Client: The target is a response regulator from a candidate division NC10 bacterium.

Target sequence: MDARLILVVDRDIAVRQSLIDLLSLEGHEVDGAEDAEAALLLLEQRRYELVIADVRMAGLDGPGLVAALHERFADSPPRVVFLTGQTFDPQYGGFLADLRAPMLMKPLRPGPALELITRVLAE

Starting minibinder: PSRRELLERFYARQRAYFLSQAEKGKQYYQELLEEEGLTPEEREEYEAKIQYLSEFDEENFDYYLDEPR

Here is the predicted structure of the unmutated complex.
């Protein structure tokens, strides 16, 4: 089985490292970025099959990163899974209703996270 | 590291993230309580949210993760 190349974008190091550890255990190669600017630099250097990104990336919203992905990789963009926080975080509330993409709720659970990511990679 | 060790670290990191976010939520509503012009209903709502967020700690995180409220 070939390793899939995955990019995790979240300002929280605990979230990034959790996904790096979990997905690396499954045999994937995983890079982390703390914000959208770092993510875009990595995307220029490597071809990712999946981007897992916090909807509130520093300096750009999740839709901002998605727009950049579609601009650069118009015919073959990486797949995207969004990370979102607890509903008691006022910064997430209205934004969640507008996304129509696969989402994982933080705090993460390993089973549901692996199920969703595996499904997305298989599509 | 073993699969068990990775999962233990995974859950510890999720606990740290969750508690950090609950603390930020409390700070947000505490700041709102200091604003002028609050209705009694708004004050009661913000105080209730602060109380709810204060119920989270390291001892009961696994409970919320396994049986979320």
């Amino acid at each position: 089985m070939d390793a899939r190349l995955i990019l995790v974008v979240d300002r929280d190091i605990a979230v990034r490292q959790s996904l790096i550890d979990l997905l690396s255990l499954e045999g994937h190669e995983v890079d982390g970025a703390e914000d959208a600017e770092a993510a875009l630099l990595l995307l220029e250097q490597r071809r990712y099959e999946l981007v897992i990104a916090d909807v509130r990336m520093a300096g750009l919203d999740g839709p901002g990163l998605v727009a950049a992905l579609h601009e650069r990789f118009a015919d073959s963009p990486p797949r995207v899974v969004f990370l979102t926080g607890q509903t008691f975080d006022p910064q997430y509330g209205g934004f969640l209703a507008d996304l129509r993409a696969p989402m994982l709720m933080k705090p993460l659970r390993p089973g549901p996270a692996l199920e969703l990511i595996t499904r997305v990679l298989a599509e | 590291p073993s699969r068990r060790e990775l999962l233990e670290r995974f859950y510890a990191r999720q606990r740290a993230y969750f508690l950090s976010q609950a603390e930020k939520g409390k700070q947000y509503y505490q700041e709102l309580l200091e604003e002028e012009g609050l209705t009694p209903e708004e004050r009661e709502e913000y105080e209730a949210k602060i109380q709810y967020l204060s119920e989270f700690d390291e001892e009961n995180f696994d409970y919320y993760l396994d049986e979320p409220r």

Consultant: All the structures and binding outcomes we discuss are computed predictions rather than measurements.

Client: The first round makes binder mutations R3N and F18W. R3 touches target L25 and forms a salt bridge with E26; F18 rests against target Q86, F88 and P107. Is predicted binding better afterwards, or not?

Consultant: Not better; about the same. The E26 bridge and Q86 contact go while the others stay, so neither seems essential. The starting design remains our template.

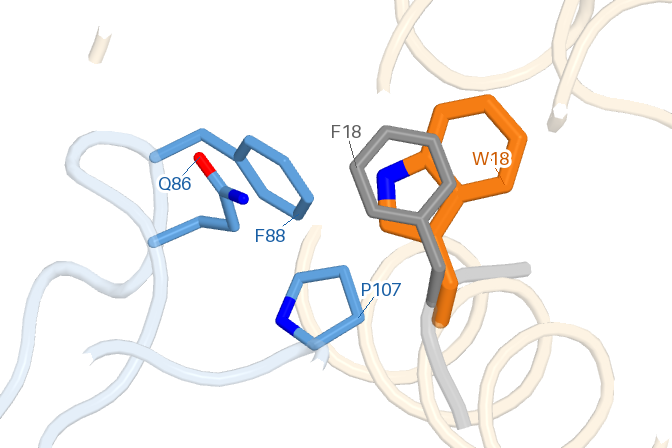
F18W beside target Q86, F88 and P107, with the old side chain gray, the new one orange and target residues blue. In every panel, a dashed line is a polar contact in that particular model; the discussion ignores those that don't recur across predictions.

Client: Binder Q21 grazes target F88, and binder L65 grazes target P107, L108 and R109. Are Q21T and L65F together favourable or unfavourable for binding?

Consultant: Favourable in the prediction, so this becomes the template. T21 sits against target F88 and D89, and F65 against P107. Binder Y17 gains a hydrogen bond to D89, though binder R13 leaves target S18. Closer packing at either mutated site could explain the gain.

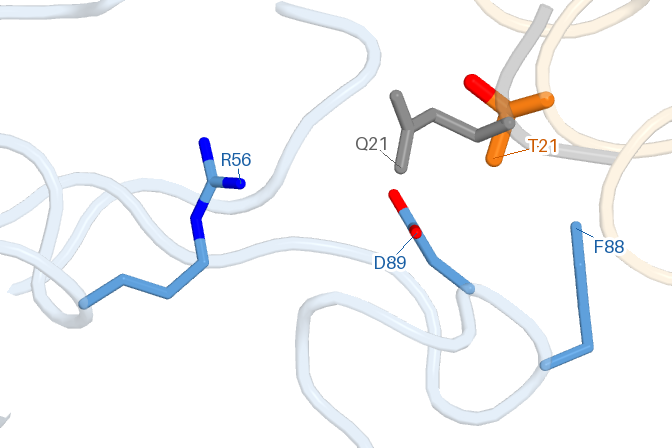
Q21T with target R56, F88 and D89.

Client: Binder F10 lies among target S18, L22, L108, R109 and P110, while F65 meets P107. Would you expect F10M with F65W to loosen the binder's hold?

Consultant: No, the modelled hold tightens, and both carry forward. Flexible M10 keeps the same partners, and W65 moves to target R109 and P110. Binder Y11 loses P110, but binder Y64 now touches P107 and R109 and hydrogen-bonds to P107's backbone. Helix 3 may be seating better along this target loop.

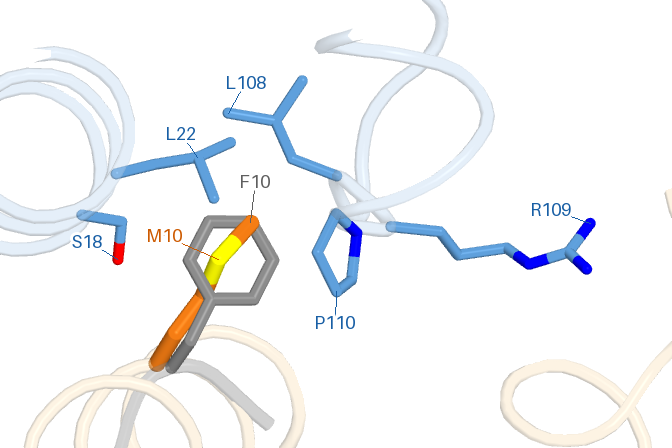
F10M among target S18, L22, L108, R109 and P110.

Client: In this template, binder R3 touches target L25, and binder F61 touches target P107. Is binding better after R3Y and F61Y, or not?

Consultant: Not. It's predicted to be far worse, and we keep the template. No reliable bound arrangement emerges, so contacts can't tell us why. A bulky ring at position 3 or a buried hydroxyl at 61 might be responsible.

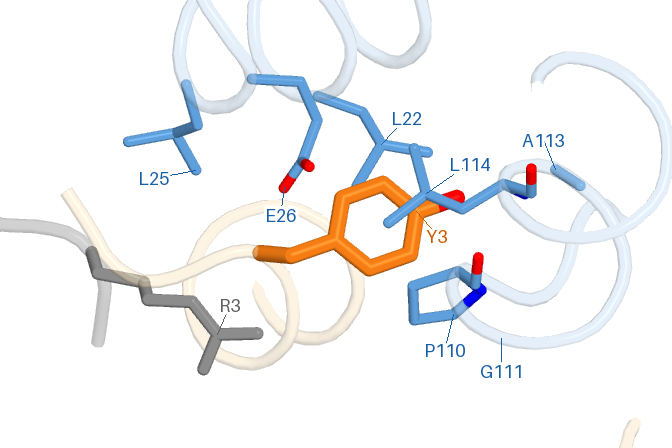
R3Y overlaid on the template's pose, near target L22, L25, E26 and P110.

Client: Binder E55, in helix 2, has no lasting target contact, and P68, in helix 3, just brushes target R109. Is E55T with P68G favourable or unfavourable?

Consultant: Favourable, as computed, and both join the template. G68 forms a backbone-to-backbone hydrogen bond with target G111, while binder E67 loses its backbone bond to R109. Glycine has the flexibility and amide hydrogen that proline lacks, which may permit the new bond. T55 stays off the target, but could contribute indirectly.

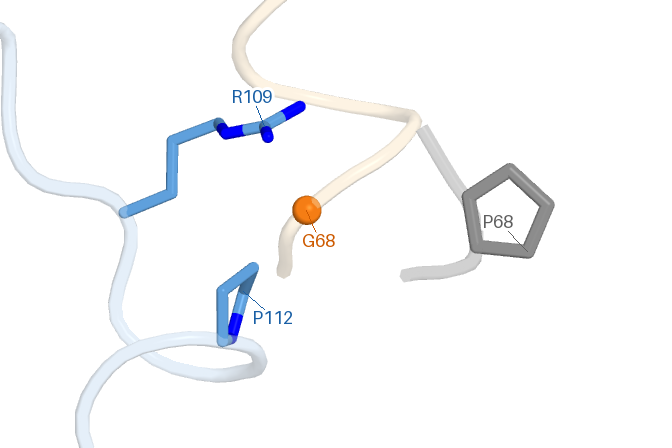
P68G near target R109 and P112, with the old binder overlaid on the new pose.

Client: Binder Q14 hydrogen-bonds to target S18 and the L108 backbone, nestling against P107 and L108. The binder's terminal R69 skims target P110 and G111. Would you expect Q14Y with R69D to loosen the hold?

Consultant: Yes, the predicted hold loosens sharply, so neither is kept. The binder can't be placed with confidence. Tyrosine plausibly fails to reproduce glutamine's hydrogen bonds in that space, though the charge reversal at 69 may matter too.

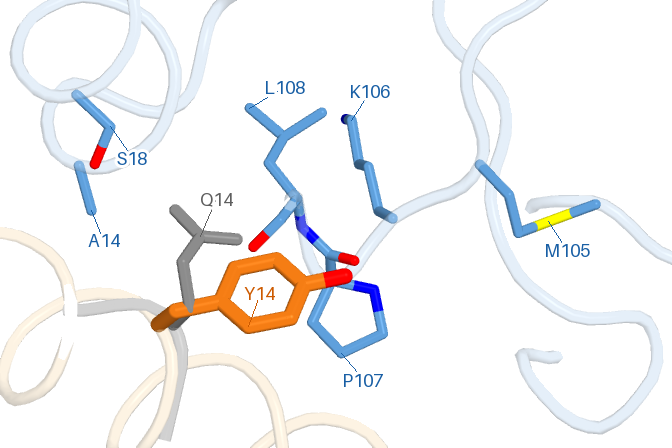
Q14Y overlaid on the template's pose, near target A14, S18, P107 and L108.

Client: Binder R13 lies against target A14 and Q17 and forms a salt bridge with D21. Binder Y29 hardly reaches target F88. Is binding better after R13M and Y29L, or not?

Consultant: Not. The prediction is worse, and the template stands. M13 retains A14 and Q17 but has no charge to pair with D21; L29 makes no stable contact. Binder Y28 and F56 also lose target P90 and F88, respectively. These losses seem to outweigh new bonds from binder R9 to D21 and from binder Q14 to the A14 backbone.

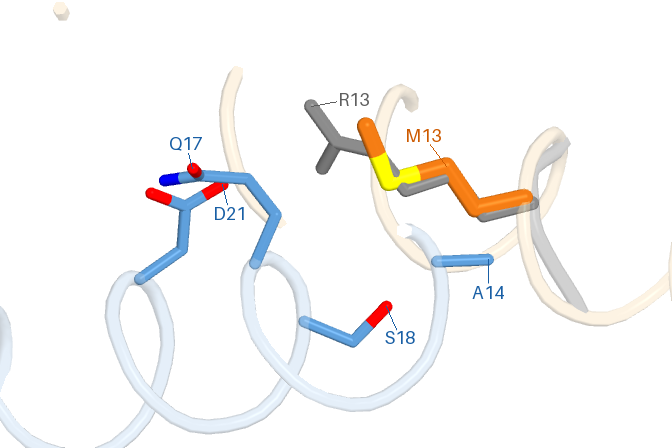
R13M with target A14, Q17, S18 and D21.

Client: Binder Q14 links target S18 and L108, and binder T21 contacts target F88 and D89. Are Q14L and T21Y together favourable or unfavourable?

Consultant: Strongly unfavourable in the prediction, so both are dropped. There is no trustworthy pose to inspect. Leucine's side chain cannot hydrogen-bond, and a second collapse on replacing Q14 suggests its bonds matter, although Y21 could also crowd the interface.

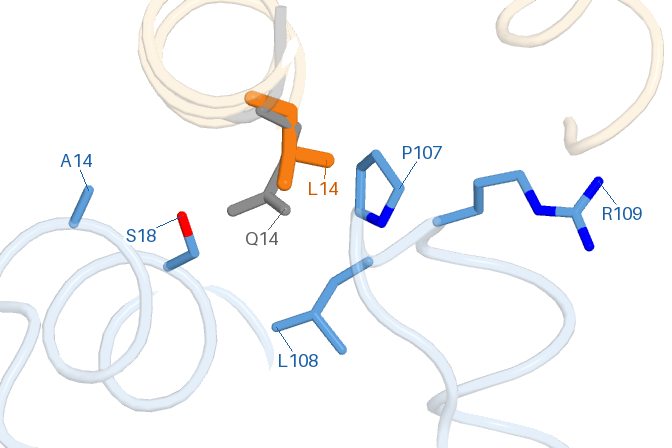
Q14L overlaid on the template's pose, near target A14, S18, P107 and L108.

Client: Binder G25 scarcely meets target P90, and F56, in a binder loop, leans on target F88. Would you expect G25A with F56L to loosen the hold?

Consultant: No, it's expected to tighten, giving a new template. A25 rests on P90, and L56 keeps F88. Binder F18 and A22 gain contact with F88, and Y17 with target V15. Alanine's methyl may fill a gap and steady helix 1, while the smaller leucine may let neighbours close in.

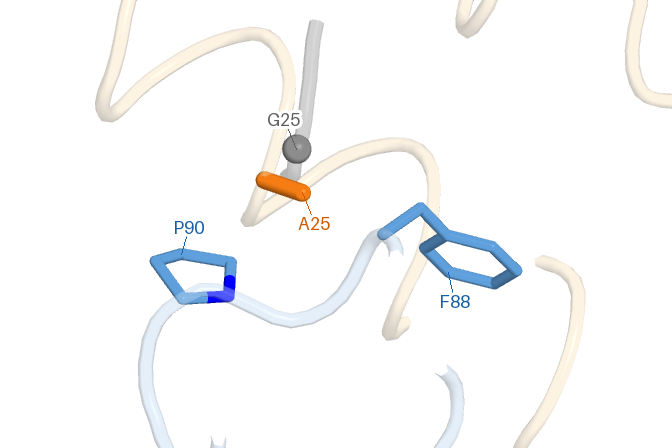
G25A beside target F88 and P90.

Client: On binder helix 1, L6 touches target D21 and L25, S20 has no steady partner, and A22 touches target F88. Is binding better after L6V, S20R and A22V, or not?

Consultant: Better, yes, by prediction, and all three enter the template. The valines keep their predecessors' partners, and R20 forms a salt bridge with target D12. Binder M10 loses target S18, and R69 loses a backbone bond to G111. The new charge pair is a plausible cause, but this round doesn't isolate it.

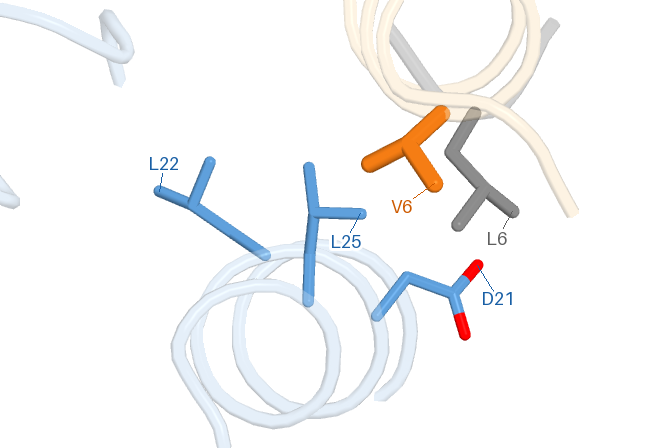
L6V with target D21, L22 and L25.

Client: Binder V6 sits against target D21 and L25. Binder Y64 both contacts and hydrogen-bonds to target P107 and R109. Is V6T with Y64D favourable or unfavourable?

Consultant: Unfavourable, as modelled; the template stays. T6 keeps its neighbours and M10 regains target S18, but D64 has no lasting contact, even with positively charged R109. Aspartate probably lacks the reach and broad surface of tyrosine, though the more polar T6 may share the blame.

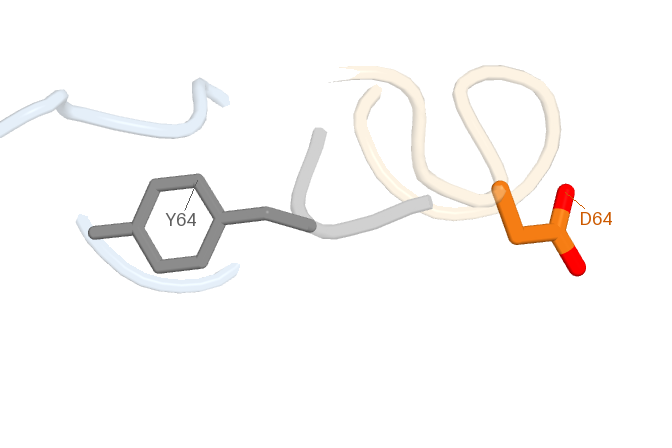
Y64D, with the old binder overlaid on the new pose and no target residue close enough to draw.

Client: Binder M10 fits among target L22, L108, R109 and P110, and binder V22 meets target F88. Would you expect M10L with V22F to loosen the hold?

Consultant: Yes, the computed hold is far looser, so neither carries forward. L10 touches only target S18 and P110, F22 merely grazes F88, and binder T21 loses F88. Binder Q14 also loses its bond to target A14. Leucine may not reach as far as methionine or phenylalanine, and a ring at 22 may be too large.

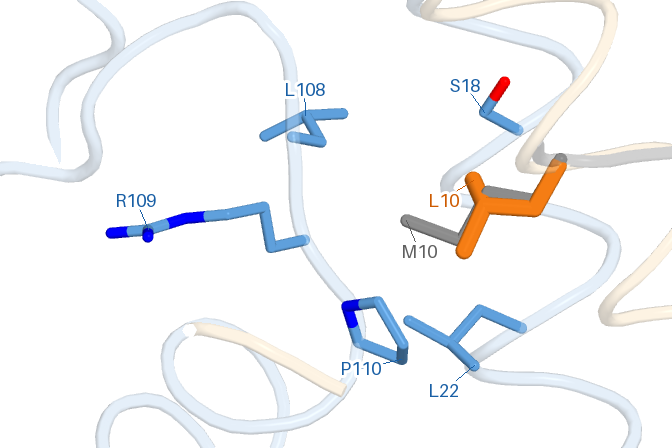
M10L among target S18, L22, L108, R109 and P110.

Client: Binder L7 rests on target P110, while R69 brushes P110 and G111. Is binding better after L7M and R69M, or not?

Consultant: Not better; predicted binding is essentially unchanged, and we keep the template. Both methionines contact P110, so extra packing from the binder's tail appears to add little.

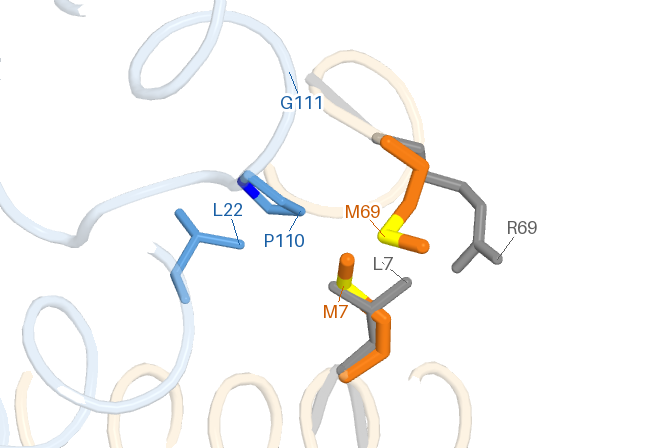
L7M and R69M with target L22, P110 and G111.

Client: With binder L7 still on target P110, and E67 only skimming target R109, are L7F and E67D favourable or unfavourable?

Consultant: Unfavourable in the prediction, so both are discarded. F7 adds target L22, M10 regains S18, and D67 still skims R109, but binder G68 loses its backbone bond to G111. The larger ring, or aspartate's poorer fit to a helix, might displace the end of helix 3.

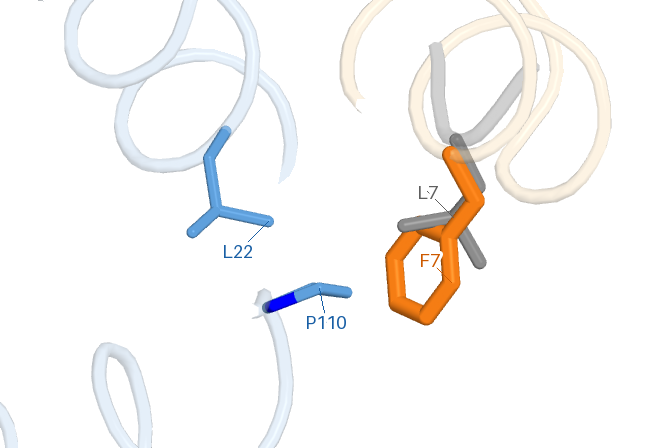
L7F beside target L22 and P110.

Client: Binder F18 lies against target F88 and P107, and E67 makes that faint contact with R109. Would you expect F18Y with E67A to loosen the hold?

Consultant: No, the predicted hold is about the same, and the template stays. Both replacements preserve those contacts. Position 18 seems to accept different aromatic rings, and the charge at 67 looks dispensable.

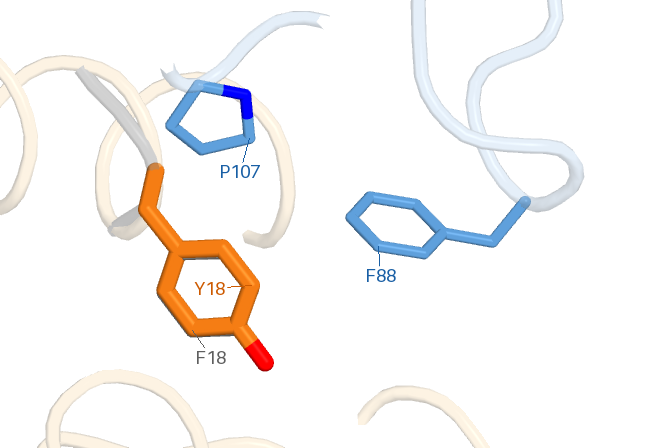
F18Y with target F88 and P107.

Client: Binder Y17 spans target D12, V15, K106 and P107, and binder Y28 touches target P90. Is binding better after Y17L and Y28I, or not?

Consultant: Not better; it's computed to be roughly unchanged, so neither is adopted. I28 keeps P90, but L17 only grazes the tyrosine's partners, and binder T21 loses target F88. The contacts don't explain why this costs so little.

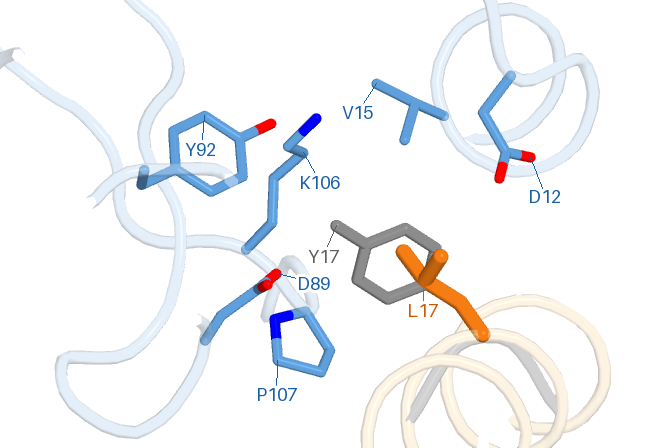
Y17L with target D12, V15, K106 and P107.

Client: Which design comes out best overall?

Consultant: The template from round ten, predicted to bind far better than the start, with a confidently modelled interface. It carries L6V, F10M, S20R, Q21T, A22V, G25A, E55T, F56L, L65W and P68G.

Its sequence: PSRREVLERMYARQRAYFLRTVEKAKQYYQELLEEEGLTPEEREEYEAKIQYLSTLDEENFDYYWDEGR

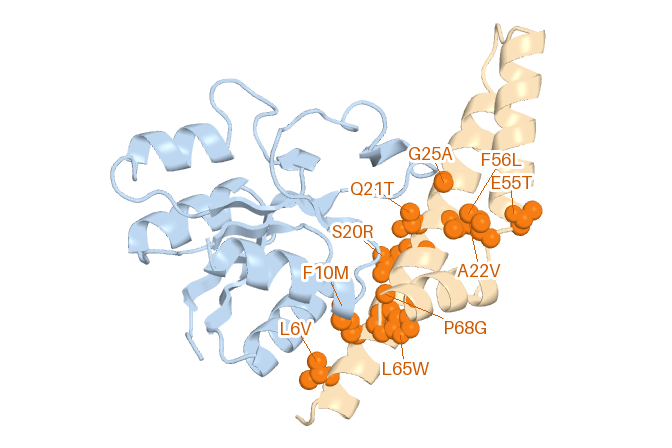
The whole final complex, with the target pale blue, the binder pale orange and side chains that differ from the start as orange spheres.

Client: So what does this target want from a binder?

Consultant: The mutations come in groups, so individual roles are inferences. Along the target loop from P107 to G111, the predictions favour nonpolar packing combined with hydrogen bonds to the backbone. On the binder, that means methionine at 10, glutamine at 14, tyrosine at 64 and glycine at 68, supported by leucine or methionine at 7 and aromatic rings at 18, 61 and 65.

Around target F88 and P90, they favour modest side chains: binder T21, V22, A25 and L56. They also favour arginines at binder positions 13 and 20, pairing with target D21 and D12, respectively, and a compact nonpolar residue at 6 against target L25.

They argue against replacing binder R13, Q14 or Y64, against leucine at 10, and against large rings at 7, 21 or 22. Tyrosines at binder positions 3 and 61 are also best avoided, at least together.